The target is the RNA binding protein YcfA, of the HicA-like mRNA interferase family.

Target sequence: MPNPFPSLKAKQMLAVLLSLGYEERARRGSHRKLVCEGRPPLTFAFHDGVSLAPGVVKDILVKQVGLDIEEALKVVRGDD

Starting antibody Fv, with heavy (HC) and light (LC) chains each numbered sequentially: VH: QVQLVQSGAEVKKPGSSVKVSCKASGYTSSTLIVSWVRQAPGQGLEWIGGISNIFDKTNYNAKFQGRVTITVDKSTTTAYMELSSLRSEDTAVYFCARPPILGGDKPKGVWGQGTTVTVSS VL: DIQMTQSPSSLSASVGDRVTITCKASQSVSYGLAWYQQKPGKAPKFLIYAADMRLSGVPDRFSGSGSGTDFTLTISSLQPEDFATYFCQQFLRPPYTFGQGTKLEIK

All structures and binding changes here are computed predictions, not experimental observations.

Q: Would you expect HC F55→Q to loosen the binder's hold?

A: No, the predicted hold is about the same. In CDR-H2, phenylalanine rests against target L20, Y22, C36, R39 and V65, while glutamine only skims C36 through R39. New contacts elsewhere, including backbone hydrogen bonds from HC S30 and T31 to target E71, may compensate. The starting design remains the baseline.

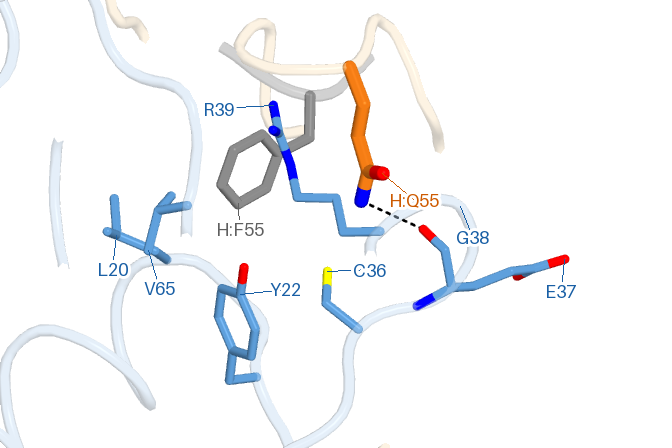
HC F55→Q near target L20, Y22, C36 and R39, with the old side chain gray, the new one orange and target residues blue. Only one of the repeated predictions is pictured each time, with dashes for its possible hydrogen bonds; the discussion ignores those that don't recur across predictions.

Q: Does LC L92→N strengthen binding?

A: Yes, predicted binding strengthens, and this becomes the baseline. The CDR-L3 leucine packs against target L18 and E24, whereas asparagine only brushes them, along with Y22 and E23. These contacts don't explain the gain, though a polar amide may suit the acidic surroundings better.

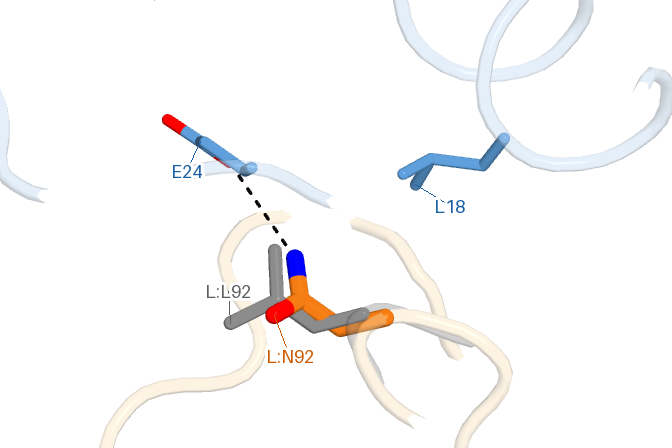
LC L92→N beside target L18 and E24.

Q: Should we anticipate weaker binding from LC P94→H?

A: No, comparable binding is predicted, so the baseline stays. Histidine keeps this CDR-L3 proline's contact with target E23 and adds hydrogen bonds to it through both backbone and side chain. Those bonds may only repay the cost of displacing water.

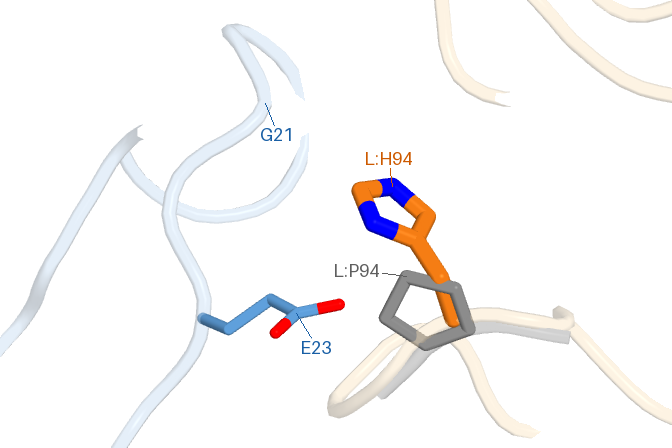
LC P94→H beside target G21 and E23.

Q: Is binding lost with HC G103→A?

A: No, predicted binding is preserved. The CDR-H3 glycine grazes target V76, R77 and G78. Alanine makes a backbone hydrogen bond with V76 and leans on R77, but the closer fit brings no clear benefit, and glycine stays.

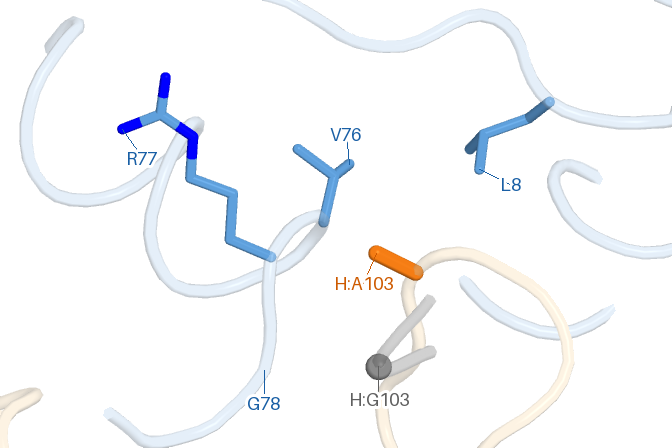
HC G103→A near target V76, R77 and G78, with the old binder overlaid on the new pose.

Q: Does LC A50→K tend to improve or spoil binding?

A: It spoils predicted binding badly and is dropped. The CDR-L2 alanine sits just within reach of target K11 and A15. With lysine there is no reliable pose, so the cause is uncertain, but a long, positive side chain could crowd this helix and repel K11.

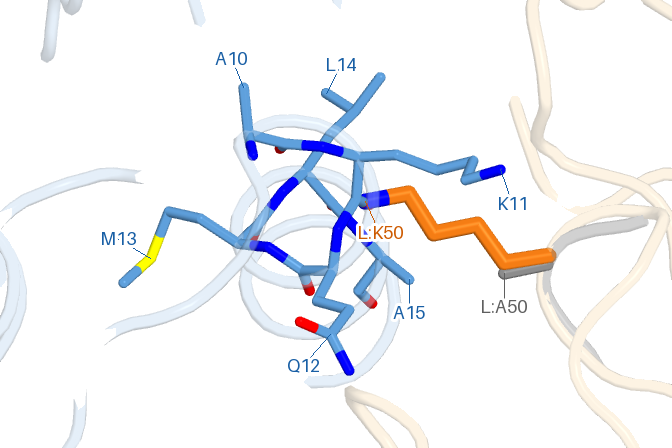
LC A50→K overlaid on the earlier design's pose, near target K11, Q12 and A15.

Q: Would you expect HC V34→I to loosen the hold?

A: No, the modelled hold is essentially unchanged, and so is the baseline. Neither residue makes lasting contact with the target from this CDR-H1 position, which probably explains why the extra carbon matters little.

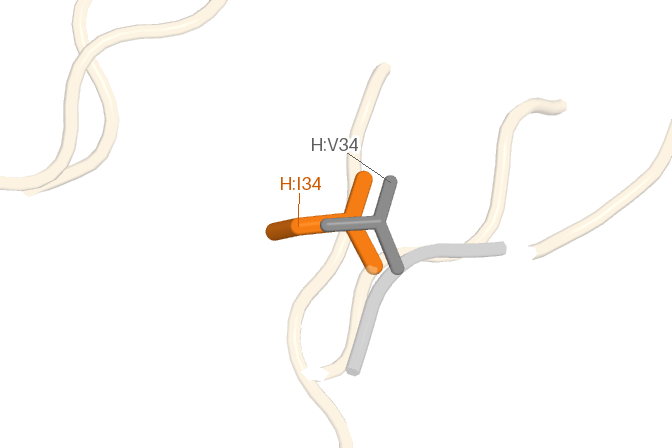
HC V34→I, with no target residue near enough to draw.

Q: Does HC I101→W strengthen the binder's grip?

A: No, predicted binding stays roughly where it was. In CDR-H3, isoleucine touches target V75, while tryptophan lies against A15 and S19 and hydrogen-bonds to S19. Meanwhile, LC Y49 loses its bond to that serine and HC I54 leaves target L67. It looks like an even trade, and isoleucine stays.

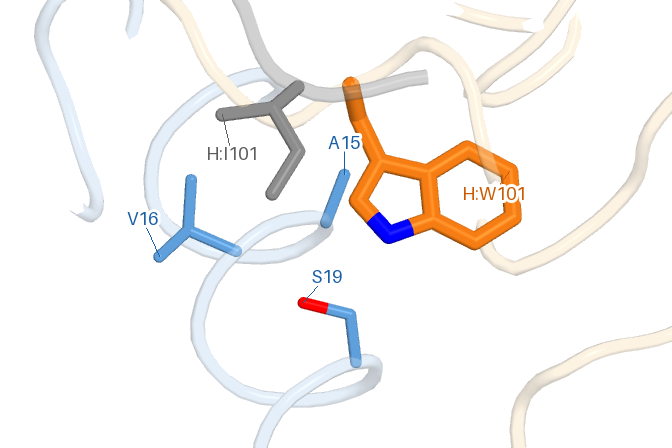
HC I101→W near target A15, V16 and S19, with the old binder overlaid on the new pose.

Q: Would you anticipate that HC P99→L with LC P94→H binds less well than the baseline?

A: No, better binding is predicted, and both mutations carry forward. In CDR-H3, leucine turns a glancing contact with target S19 into packing. The histidine hydrogen-bonds to target E23 and reaches G21, while LC Y96 gains a bond to the target's L18 backbone. Since histidine alone was neutral, leucine appears to make the difference, by itself or in partnership.

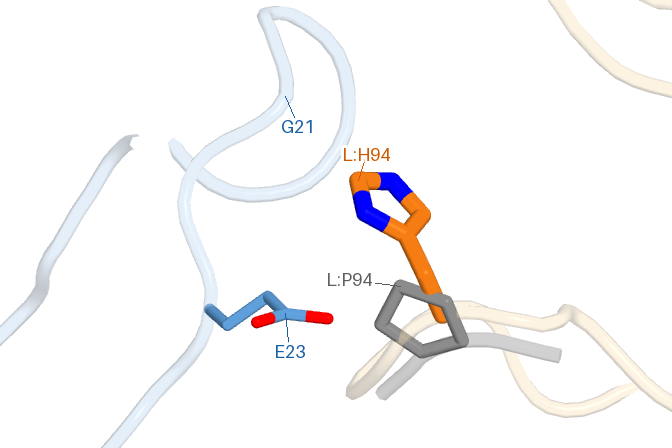
LC P94→H, one of the paired mutations, beside target G21 and E23.

Q: Is binding lost with LC N92→V?

A: Yes, predicted binding falls sharply, so asparagine stays. In the current baseline, its side chain hydrogen-bonds to target E24, whereas valine bonds only backbone to backbone. LC H94 also loses target G21, and LC Y96 loses its bond to target L18. A branched, nonpolar residue seems to suit this spot poorly.

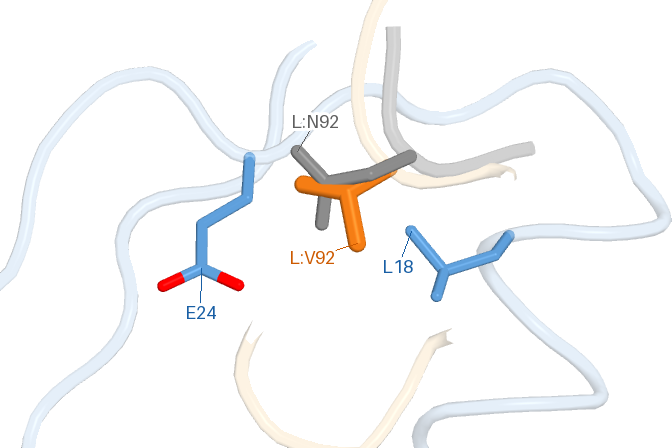
LC N92→V beside target L18 and E24.

Q: Does pairing HC F55→Y with LC G32→K improve or spoil binding?

A: It spoils predicted binding severely, and neither is kept. No trustworthy pose emerges. Tyrosine adds a hydroxyl at the largely hydrophobic patch around target L20, and lysine adds bulk and charge where the CDR-L1 glycine just meets target L18. Either could be responsible.

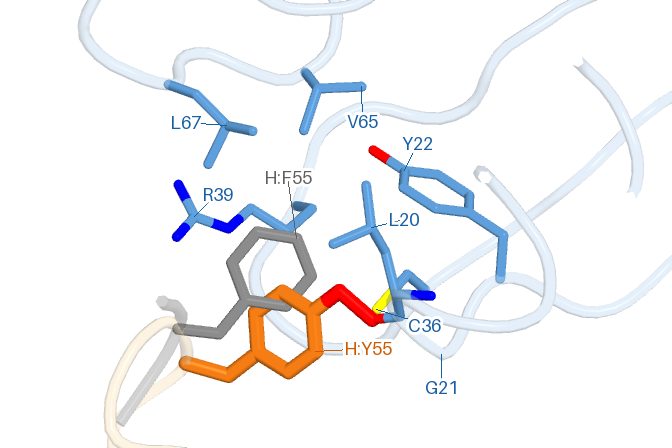
HC F55→Y near target L20, Y22, R39 and V65.

Q: Would you expect HC S52→A plus LC Y96→W to loosen the hold?

A: No, the predicted hold tightens, giving a new baseline. The CDR-H2 alanine settles against target L20, which serine hardly reached, and HC I33 joins it. In CDR-L3, tryptophan trades tyrosine's bond to the target's L18 backbone for packing on S19. Better nonpolar contact may explain the gain, though neither mutation is tested alone.

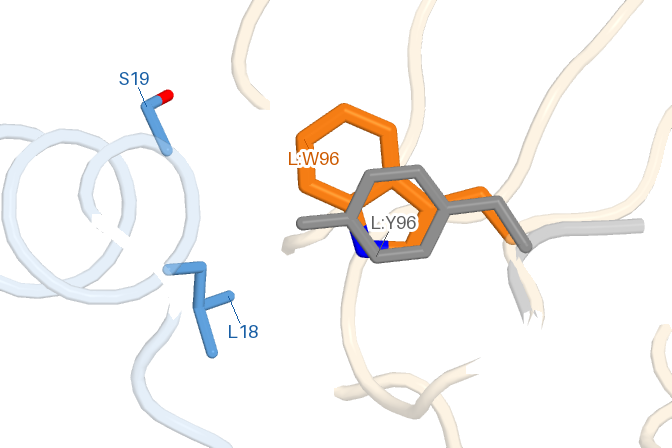
LC Y96→W beside target L18 and S19.

Q: Do LC N92→L and LC W96→R together strengthen binding?

A: No, predicted binding gets much weaker, and the baseline stands. Leucine packs against target L18 and E24 but gives up the hydrogen bond to E24. Arginine bonds to the target's L18 backbone but loses the packing on S19. The result fits the earlier preference for asparagine, although arginine's charge may also be costly.

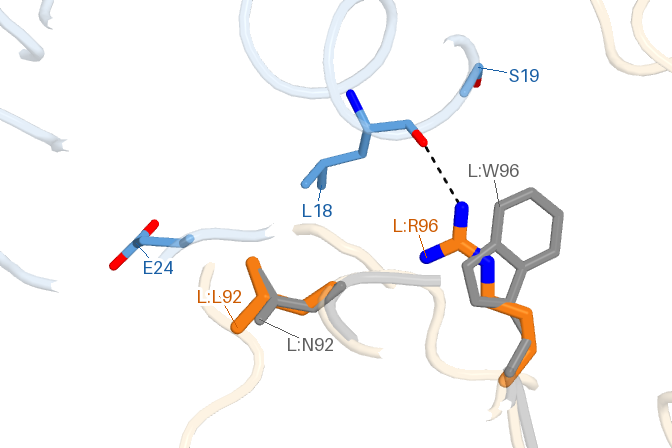
LC N92→L and LC W96→R near target L18, S19 and E24.

Q: Should we anticipate weaker binding from HC T31→G with LC Y31→F?

A: No, comparable binding is expected, and the baseline stays. In CDR-H1, both threonine and glycine only graze target K74. In CDR-L1, phenylalanine keeps tyrosine's contacts with target K11 and F46 but loses the hydrogen bond to D48, suggesting that the hydroxyl is dispensable.

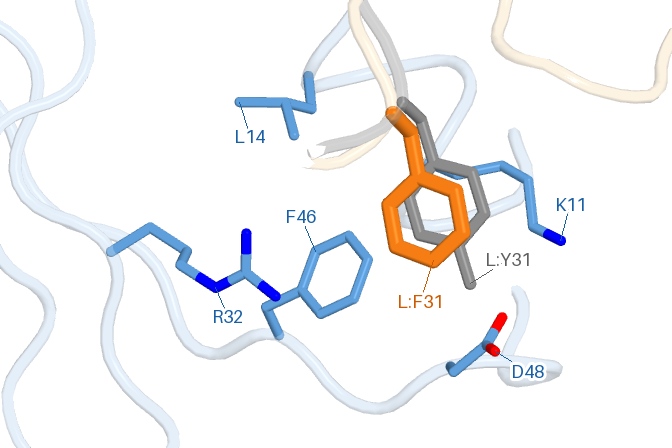
LC Y31→F near target K11, F46 and D48.

Q: Is binding lost with HC N59→G and LC D52→T?

A: Yes, predicted binding declines, and both are dropped. Glycine removes a faint CDR-H2 contact with target G21, while threonine replaces CDR-L2's salt bridge to target K11 with a hydrogen bond. LC H94 and W96 also lose their packing on target G21 and S19. The missing charge pair is a plausible cause, but it isn't isolated.

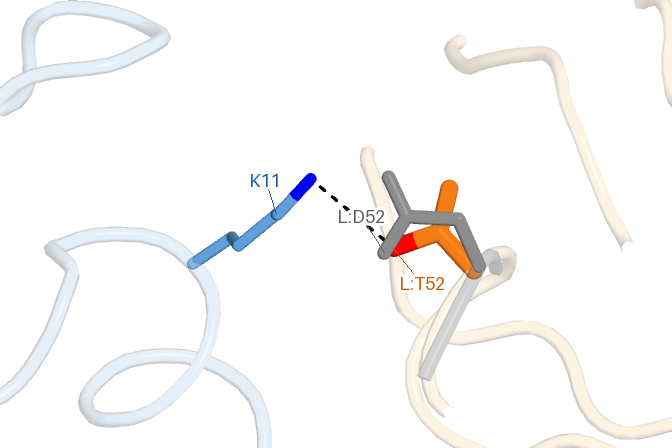
LC D52→T beside target K11.

Q: Does combining HC F55→L and HC G104→M tend to help or hurt binding?

A: It is predicted to help, and the pair joins the baseline. Leucine keeps phenylalanine's contacts with target L20, R39 and L67 while releasing Y22 and V65. In CDR-H3, where glycine only brushed target V76, methionine forms a backbone hydrogen bond with it and lies against R77. Either mutation, or both, could supply the gain.

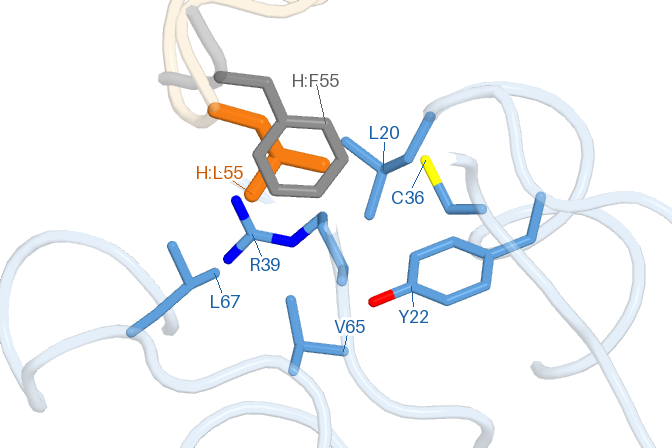
HC F55→L near target L20, Y22, R39 and L67.

Q: Would you expect HC Y27→H with LC R93→V to loosen the hold?

A: No, the predicted hold is much the same, so neither is kept. The CDR-H1 histidine retains contact with target D80 but loses D79. In CDR-L3, valine still touches target E23, shedding both arginine's bond to the E24 backbone and its closeness to positively charged R25. Those effects may cancel.

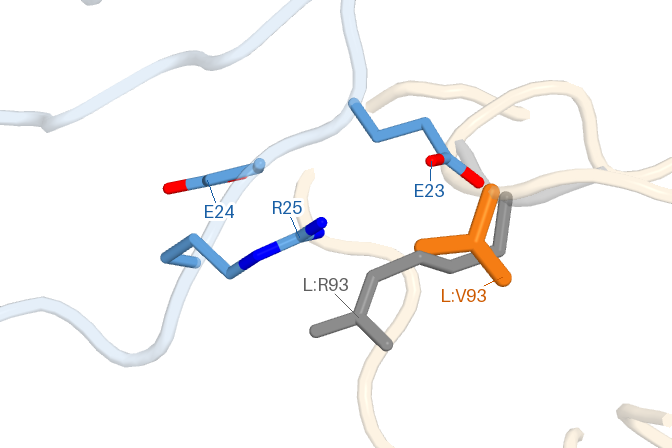
LC R93→V near target E23, E24 and R25.

The best design carries HC S52→A, F55→L, P99→L and G104→M, with LC L92→N, P94→H and Y96→W. It is predicted to bind far better than the start, with a confidently modelled interface.

Final sequence: VH: QVQLVQSGAEVKKPGSSVKVSCKASGYTSSTLIVSWVRQAPGQGLEWIGGIANILDKTNYNAKFQGRVTITVDKSTTTAYMELSSLRSEDTAVYFCARLPILGMDKPKGVWGQGTTVTVSS VL: DIQMTQSPSSLSASVGDRVTITCKASQSVSYGLAWYQQKPGKAPKFLIYAADMRLSGVPDRFSGSGSGTDFTLTISSLQPEDFATYFCQQFNRHPWTFGQGTKLEIK

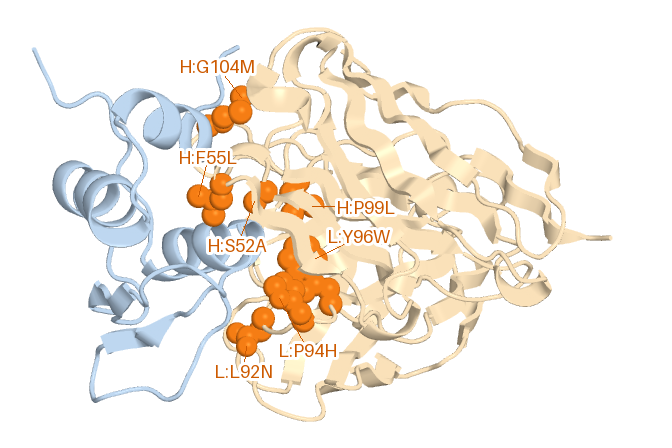
The final complex, with the target pale blue, the binder pale orange and the mutated side chains as orange spheres.

The predictions favor nonpolar packing around target S19 and L20, supplied by a small alanine at HC 52, leucines at HC 55 and 99, and tryptophan at LC 96. HC M104 extends the interface to target V76 and R77. All of these arrived in paired mutations, so their individual worth is less certain.

By the target's acidic E23 and E24, the predictions favor hydrogen-bonding side chains, most clearly asparagine at LC 92, with histidine fitting at LC 94. Near target K11, they support keeping aspartate at LC 52 and a small residue at LC 50, while either tyrosine or phenylalanine serves at LC 31.

They argue against lysine at LC 50 and valine or leucine at LC 92. Lysine at LC 32, arginine at LC 96 and tyrosine at HC 55 are also suspect, though each was tested only in a pair. Extra hydrogen bonds alone do not guarantee better predicted binding.